Engineer: The target is UPF0102 protein A2Z12_06245, from an unclassified Actinomycetota bacterium: MQASRRHLGAVGESVALGFLSRRGARLVARNLACPCGEIDLLVSVDGLLVAVEVKTRVGGDPADQFTVAKQRAMREAAASLHPRPDRVDLVTVRFDRSGATMRWIRSVL

The starting binder is a nanobody: DVQLQESGGGLVQAGGSLRLSCAASGSILSLNLAGWWRQAPGKEREFVARIDSGGYTKLADSVKGRFTISIDSAENTLALQMNRLKPEDTAVYYCFAIKQKLYWGQGTQVTVSS

The two are predicted to dock like this:
Amino acid sequence: MQASRRHLGAVGESVALGFLSRRGARLVARNLACPCGEIDLLVSVDGLLVAVEVKTRVGGDPADQFTVAKQRAMREAAASLHPRPDRVDLVTVRFDRSGATMRWIRSVL
Amino acid sequence: DVQLQESGGGLVQAGGSLRLSCAASGSILSLNLAGWWRQAPGKEREFVARIDSGGYTKLADSVKGRFTISIDSAENTLALQMNRLKPEDTAVYYCFAIKQKLYWGQGTQVTVSS
């Protein structure tokens, strides 16, 4: 169970990165440690430095996992980073029988 | 780990130019993001310029048109060309880079006299 959650999260991040890369993002860092937390993906897109939270779920809506507590933690992690990100985005990865569905939700904080 | 060392700082008259260099211990081209920030006495640190692995650059509004950031792959350095310097540009300039984590240099002093 714990190994499955780690594997799902890692697969979700790789899928999200591929999705973002095809849309013009360049990876800056993955799982970047900050003074006040960790950022799943840090990317450069259209001259902006963007912190991206990735939420992954099988069957259900991954956006349900972007709770108020997680939003607060993400805000604190992003604010503690130098250089400070210009924006915080969410990418959701939903796995089902037909494959993966990605949504890129810009400026979620 | 990446080690960064700045050079090229000094004293210059207003209107003059300086070129800062940042040497990296590994290949500069392997960095995902590199750039410069600065801090003047009694002020908060300020973003100056950055360049990503695709060559896309961004400069702070306060230095646009005067500063240029580039990678010199032959010298394995990150460069900041600073033209039309103003006394307000006086600060310690720090190189930074991101690969797997954030790395900082020790800084080089730039002083612009009137």
């Amino acid at each position: 169970m714990q190994a499955s959650r780690r594997h799902l999260g890692a697969v979700g991040e790789s899928v999200a990165l591929g999705f973002l890369s095809r849309r013009g993002a360049r990876l800056v860092a993955r799982n970047l440690a900050c003074p006040c937390g960790e950022i799943d993906l840090l990317v450069s897109v259209d001259g902006l430095l963007v912190a991206v939270e990735v939420k992954t779920r099988v069957g259900g809506d991954p956006a349900d996992q972007f709770t108020v507590a997680k939003q607060r933690a993400m805000r604190e992690a992003a604010a503690s980073l130098h250089p400070r990100p210009d924006r915080v985005d969410l990418v959701t990865v939903r796995f089902d029988r037909s494959g993966a569905t990605m949504r890129w939700i810009r400026s979620v904080l | 780990d990446v080690q960064l060392q700045e050079s090229g700082g000094g004293l210059v008259q207003a209107g003059g130019s300086l070129r800062l260099s940042c040497a990296a211990s590994g290949s500069i081209l392997s960095l995902n993001l590199a750039g410069w920030w600065r801090q003047a006495p009694g002020k908060e640190r300020e973003f100056v310029a950055r360049i990503d692995s695709g060559g896309y650059t961004k400069l702070a509004d306060s230095v646009k048109g005067r500063f240029t950031i580039s990678i010199d792959s032959a010298e394995n350095t990150l460069a900041l060309q600073m033209n039309r310097l103003k006394p307000e540009d006086t600060a310690v300039y720090y190189c930074f880079a991101i690969k797997q984590k954030l790395y900082w240099g020790q800084g080089t002093q730039v002083t612009v006299s009137s």

How does it sit?

Analyst: Its pose and every outcome here come from predicted complexes and their scoring, not from measurement. Numbering is sequential along each chain, without an antibody scheme.

In CDR1, Asn32 hydrogen-bonds to the backbone of target Val28, and Leu33 rests against target Val28 and Leu49. In CDR2, Arg50 and Lys58 form salt bridges with target Asp86, Asp52 hydrogen-bonds to target Ser44, and Tyr56 lies against target Asp46 and Gly47. CDR3 sets Phe96 against target Pro83, Ile98 against target Val28, and Leu102 against target His82, which framework Arg45 also meets.

Engineer: Each change is to the binder, made on the best design so far and compared with it. What about Leu102 to Glu?

Analyst: It is predicted to be advantageous and is kept. Leucine only leans on target His82, while glutamate also hydrogen-bonds to its side chain and backbone, suggesting this loop rewards a polar partner. Binder Ile98 gains contact with target Leu32, and binder Gln100 forms a backbone hydrogen bond with target Ala33. Binder Arg45 leaves target His82, and binder Tyr56 leaves target Asp46.

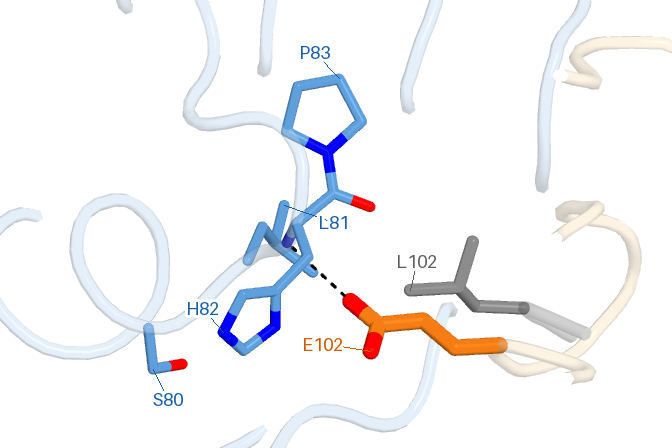
Leu102 to Glu near target His82, with the old side chain gray, the new one orange and target residues blue. Throughout, dashed lines are the polar contacts of just the one model drawn; the text follows the consensus of the predictions, so the two can differ.

Engineer: Arg50 to Ala, with Tyr56 to His?

Analyst: That scores below the best design so far. Alanine cannot replace the arginine's salt bridge to target Asp86, and histidine offers target Gly47 a smaller ring. The variant's placement is uncertain, so neither explanation is established.

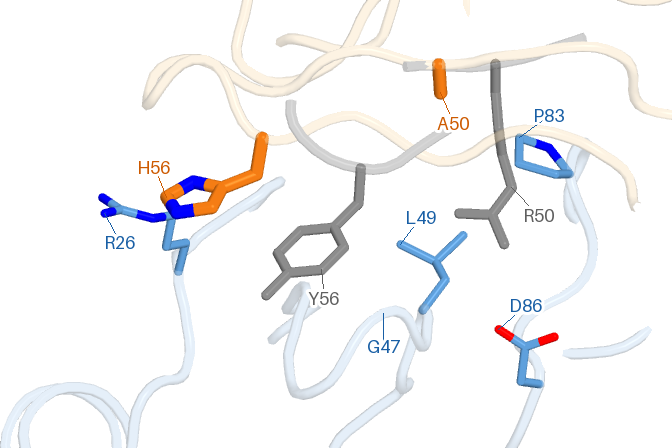
Arg50 to Ala and Tyr56 to His, with target Gly47 and Asp86.

Engineer: Arg50 to Lys on its own?

Analyst: It is predicted to be severely damaging, with no reliable pose. Lysine keeps the charge, so the bridge to target Asp86 may depend on arginine's reach and forked tip.

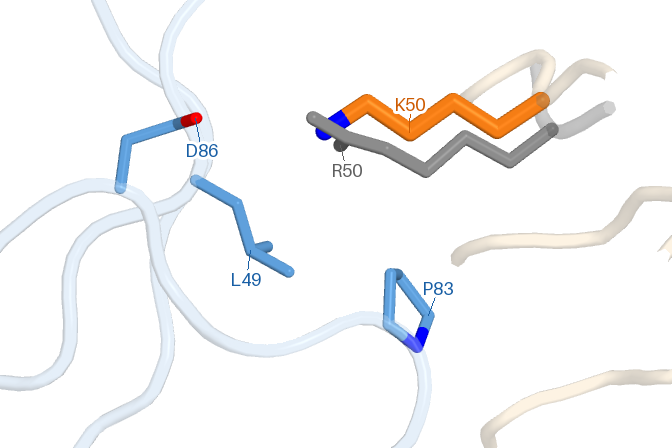
Arg50 to Lys, with target Pro83 and Asp86.

Engineer: Lys58 to Asp and Lys99 to Leu?

Analyst: The pair scores far below the best design so far and has no clear placement. Aspartate would put a negative charge where lysine pairs with target Asp86, a plausible repulsion. Binder Lys99 only grazes target Val28, Ala29 and Leu32, but its share cannot be separated.

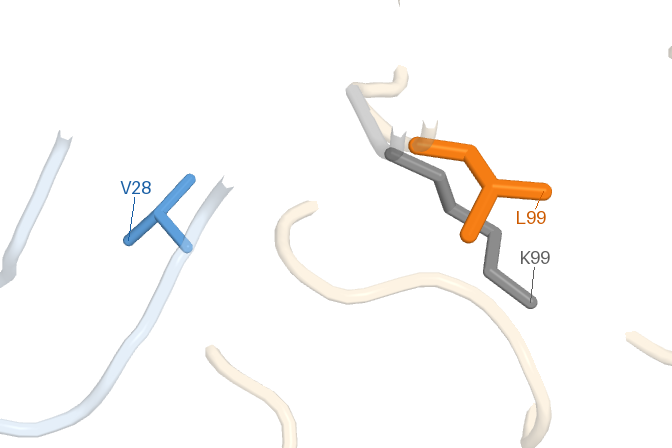
Lys99 to Leu beside target Val28.

Engineer: Arg50 to Tyr?

Analyst: This is computed to be unfavorable. A neutral ring cannot form the salt bridge to target Asp86, which may be the cost, though the pose is too uncertain to tell.

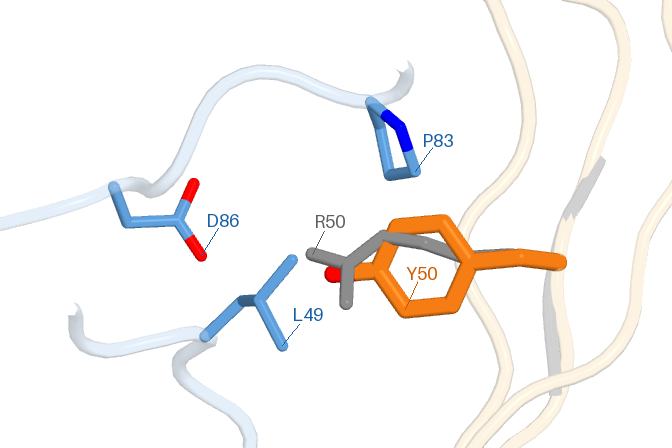
Arg50 to Tyr, laid onto the earlier design's pose, near target Pro83 and Asp86.

Engineer: In CDR1, Asn32 to Gly?

Analyst: It scores above the best design so far and carries forward. Asparagine lies against target Leu27 and Val28, hydrogen-bonding to the latter's backbone. Glycine merely brushes that valine, and binder Leu33 loses contact with it too. Lost contacts don't explain a gain, but perhaps glycine lets the loop settle more easily.

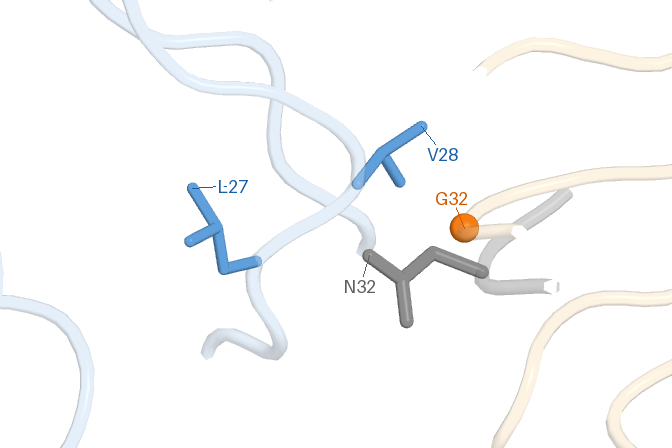
Asn32 to Gly beside target Leu27 and Val28.

Engineer: Phe96 to Ser, with Glu102 back to Leu?

Analyst: Together they are computed to be highly unfavorable, and the pose becomes doubtful. Leucine gives up the hydrogen bonds to target His82, while serine removes the ring against target Pro83, so both anchors on that loop are altered at once.

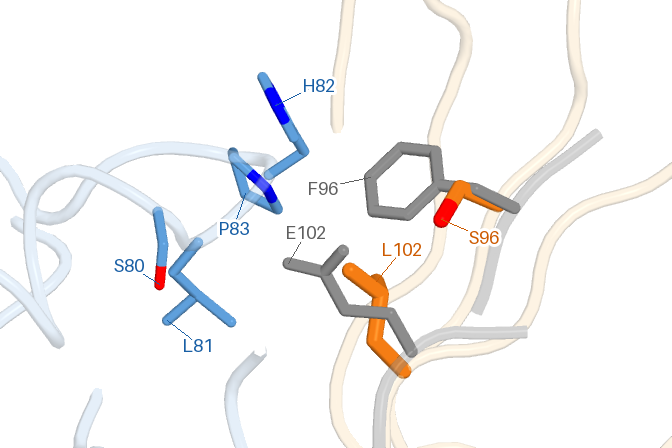
Glu102 to Leu and Phe96 to Ser around target His82 and Pro83.

Engineer: Arg50 to Lys, Tyr56 to Phe, Lys99 to Asn and Gln100 to Asn?

Analyst: This step scores far below the best design so far, without a dependable pose. Lys50 already does badly alone and could account for it. Little can be learned about binder position 56, which skims target Arg26, or about 99 and 100, the latter bonded to target Ala33 through its backbone.

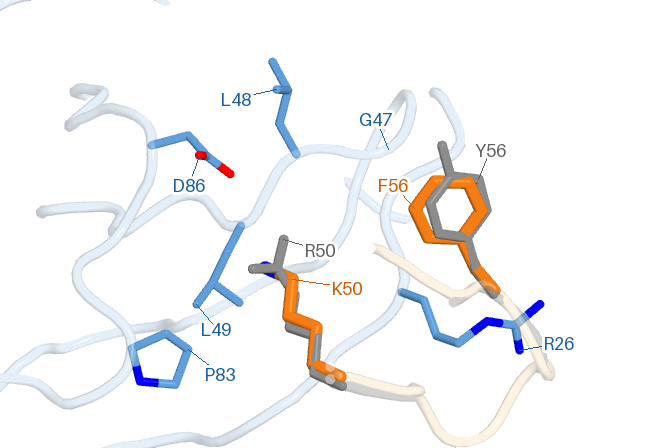
Arg50 to Lys and Tyr56 to Phe, with target Arg26 and Asp86.

Engineer: Leu33 to Trp, Arg50 to Ile, Gly54 to Trp and Lys99 to Met?

Analyst: Heavy damage is predicted, and no placement is convincing. Tryptophan may be too bulky where leucine fits against target Leu49 and Pro83, and isoleucine cannot pair with target Asp86. The other two positions have only glancing contacts, and no single cause stands out.

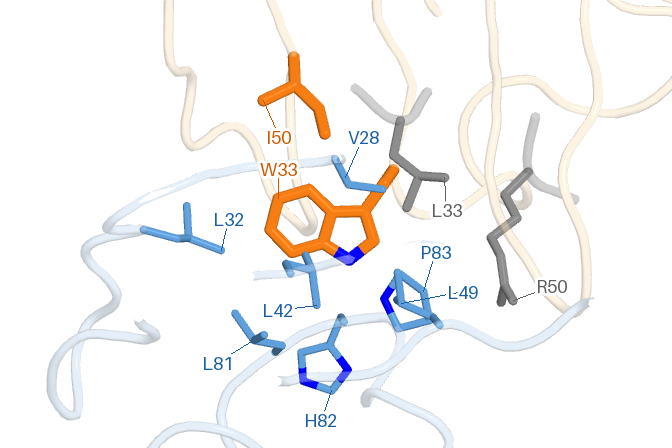
Leu33 to Trp and Arg50 to Ile, with target Leu49 and Pro83.

Engineer: Gly54 to Pro, in CDR2?

Analyst: It is computed to be unfavorable. Proline makes fuller contact with target Arg26 than glycine does, so contacts don't explain the decline. Its rigid backbone may suit this turn poorly.

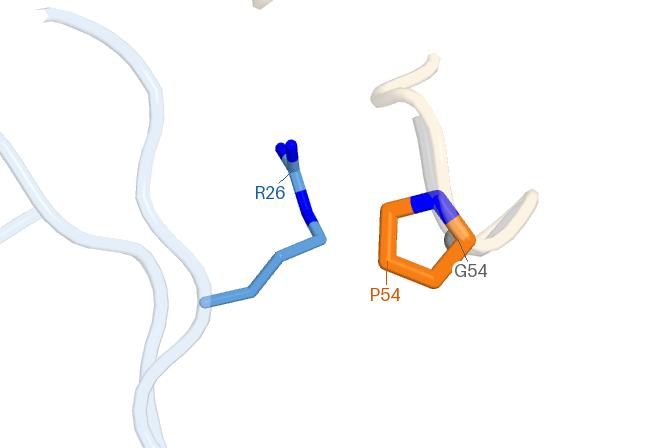
Gly54 to Pro beside target Arg26.

Engineer: Arg50 to Lys, Gly54 to Asp, Ile98 to Val and Lys99 to Phe?

Analyst: The set scores far below the best design so far, with its pose unresolved. Lys50 is again a suspect. Valine also shortens the side chain reaching target Val28 and Leu32, while the effects of binder Asp54 and Phe99 stay hidden.

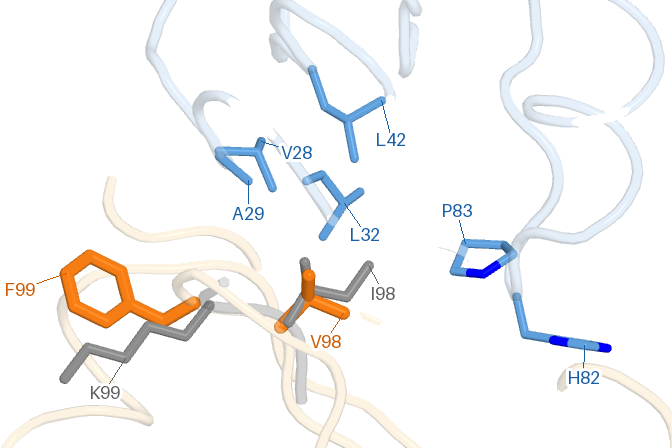
Ile98 to Val and Lys99 to Phe, laid onto the earlier design's pose, near target Val28 and Leu32.

Engineer: Arg50 to Lys, Gly54 to Asp, Phe96 to Leu and Glu102 to Tyr?

Analyst: These are predicted to be very damaging, and the binder finds no settled position. Besides carrying Lys50, it replaces the carboxylate bonded to target His82 and the ring against target Pro83. Any of those could contribute.

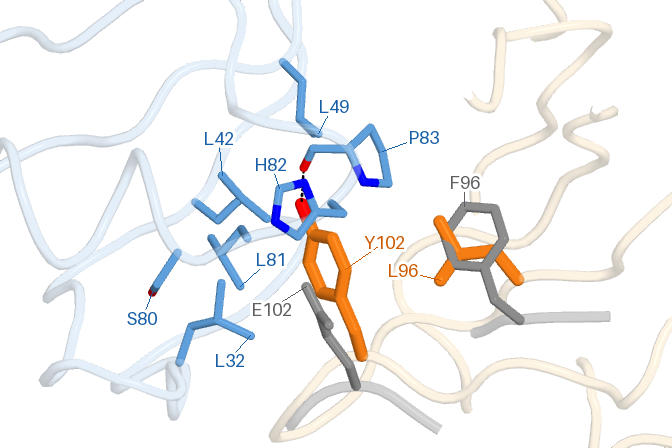
Glu102 to Tyr and Phe96 to Leu near target Leu81, His82 and Pro83.

Engineer: Ile98 to Val and Lys99 to Val?

Analyst: The result is computed to be strongly unfavorable, with an uncertain pose. Trimming isoleucine could loosen its fit against target Val28 and Leu32. Alternatively, the lysine may matter more than its faint contacts suggest, perhaps by keeping the CDR3 tip facing water.

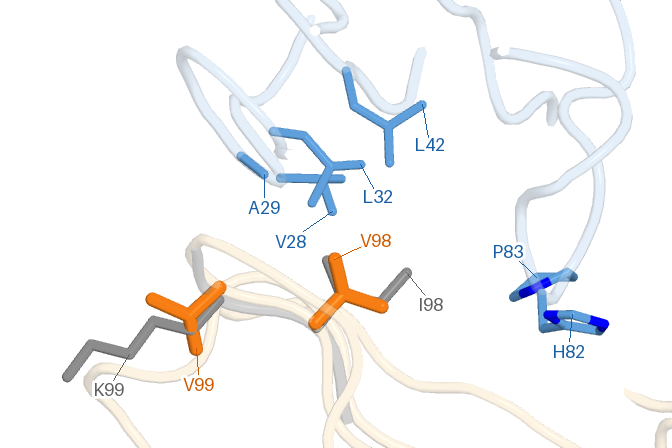
Ile98 to Val and Lys99 to Val, with target Val28, Ala29 and Leu32.

Engineer: Gly32 back to Asn, with Lys99 to Ile?

Analyst: That scores far below the best design so far. It undoes a helpful change beside target Val28, but earlier designs with Asn32 have a defined pose and this one doesn't. That casts suspicion on replacing binder Lys99, without proving it.

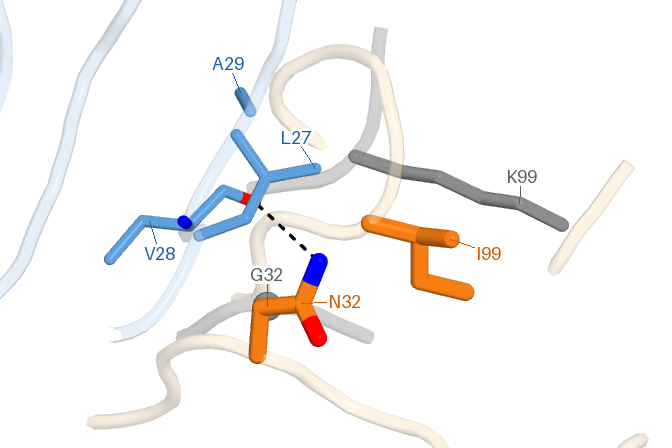
Gly32 to Asn and Lys99 to Ile near target Leu27, Val28 and Ala29.

Engineer: Tyr56 to Phe and Phe96 to Asn?

Analyst: The pair is predicted to be advantageous, and both stay. Asn96 trades ring contact with target Pro83 for a hydrogen bond to the backbone of target His82. Phe56 rests against target Arg26, which tyrosine only skims. Binder Arg50 now lies against target Pro83, without its salt bridge. Neither change can take the credit alone.

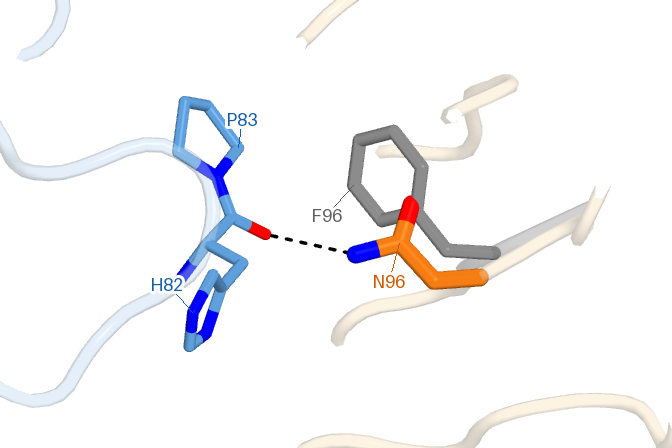
Phe96 to Asn beside target His82 and Pro83.

Engineer: Leu31 to Phe, Ala34 to Met, Arg50 to Tyr and Thr57 to Ile?

Analyst: This scores above the best design so far, and all four are kept. Only position 50 steadily contacts the target, with tyrosine taking arginine's place against target Pro83. Aromatic rings suit proline, and unlike in the earlier tyrosine step, there is no salt bridge to lose. That may explain the different outcome, though the other changes could help by shaping the loops.

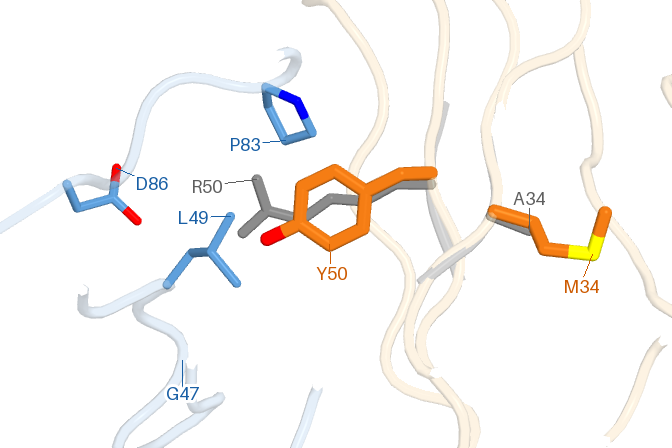
Arg50 to Tyr and Ala34 to Met, with target Leu49, Pro83 and Asp86.

Engineer: Gly32 to Leu and Ile98 to Trp?

Analyst: They are computed to be highly unfavorable, leaving no trustworthy pose. Both add bulk, one beside target Val28 and the other where isoleucine now meets target Leu32 and Leu42. Crowding at either site is plausible.

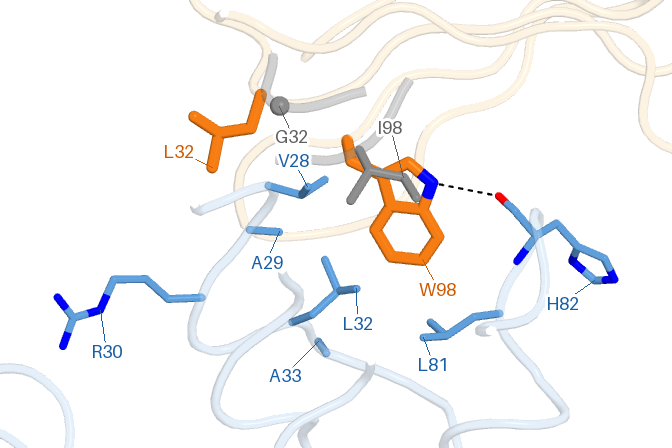
Ile98 to Trp and Gly32 to Leu near target Val28 and Leu32.

Engineer: Asp52 to Tyr?

Analyst: It is predicted to be damaging. Aspartate forms a salt bridge with target Arg26 and a hydrogen bond with target Ser44. Tyrosine merely rests against the serine, apparently a poor exchange for those polar links.

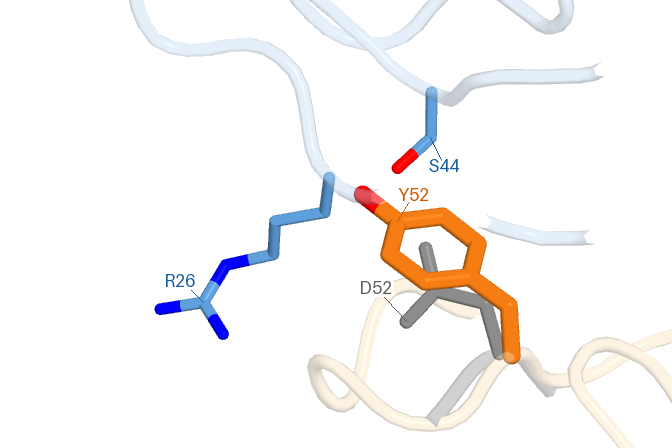
Asp52 to Tyr, with target Arg26 and Ser44.

Engineer: Ile98 to Thr?

Analyst: It is predicted to be tolerated, scoring about level, so isoleucine stays. Threonine keeps contact with target Leu32 but not Leu42, and binder Leu33 slips off target Pro83. A smaller branched side chain seems sufficient here.

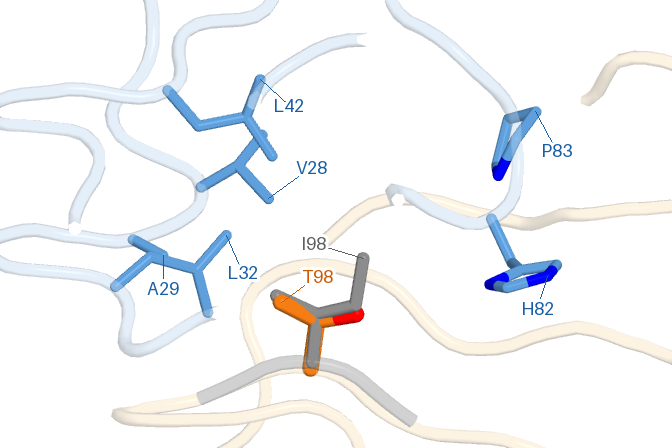
Ile98 to Thr, with target Leu32 and Leu42.

Engineer: Which design comes out best overall?

Analyst: The one carrying Phe31, Gly32, Met34, Tyr50, Phe56, Ile57, Asn96 and Glu102. It scores far above the start, and its interface is confidently predicted.

Its sequence is: DVQLQESGGGLVQAGGSLRLSCAASGSILSFGLMGWWRQAPGKEREFVAYIDSGGFIKLADSVKGRFTISIDSAENTLALQMNRLKPEDTAVYYCNAIKQKEYWGQGTQVTVSS

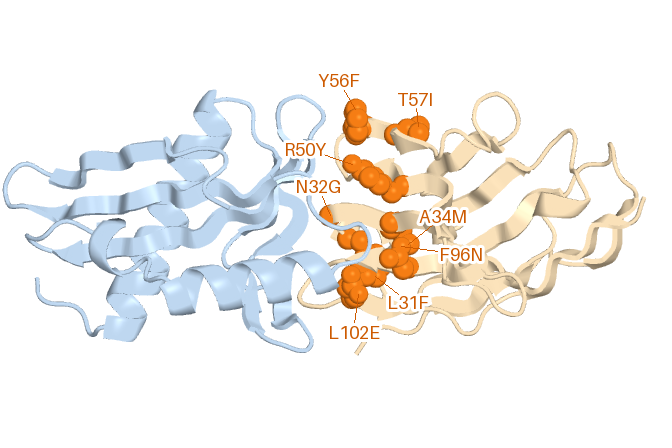
The final complex, with the target pale blue, the binder pale orange and side chains that differ from the start as orange spheres.

Engineer: So what does this target want from a binder?

Analyst: Around target His82 and Pro83, the predictions favor hydrogen-bonding side chains, Glu102 and Asn96, flanked by aromatics: Tyr50 and framework Trp37 and Trp104. They favor complementary charges, with binder Asp52 facing target Arg26 and binder Lys58 facing target Asp86. Moderately sized side chains at binder positions 33 and 98 cover the target's hydrophobic strands, with Leu33 against Val28 and Leu49, and Ile98 against Leu32 and Leu42. Glycine is favored at binder position 32.

Binder position 50 seems to depend on context, favoring arginine while it bridges to target Asp86 and accepting tyrosine in the later design. The predictions argue against Lys50, Tyr52 and Pro54 in the binder. Extra bulk at its positions 32, 33 and 98 and replacement of Lys99 also look risky, though those appear only alongside other changes.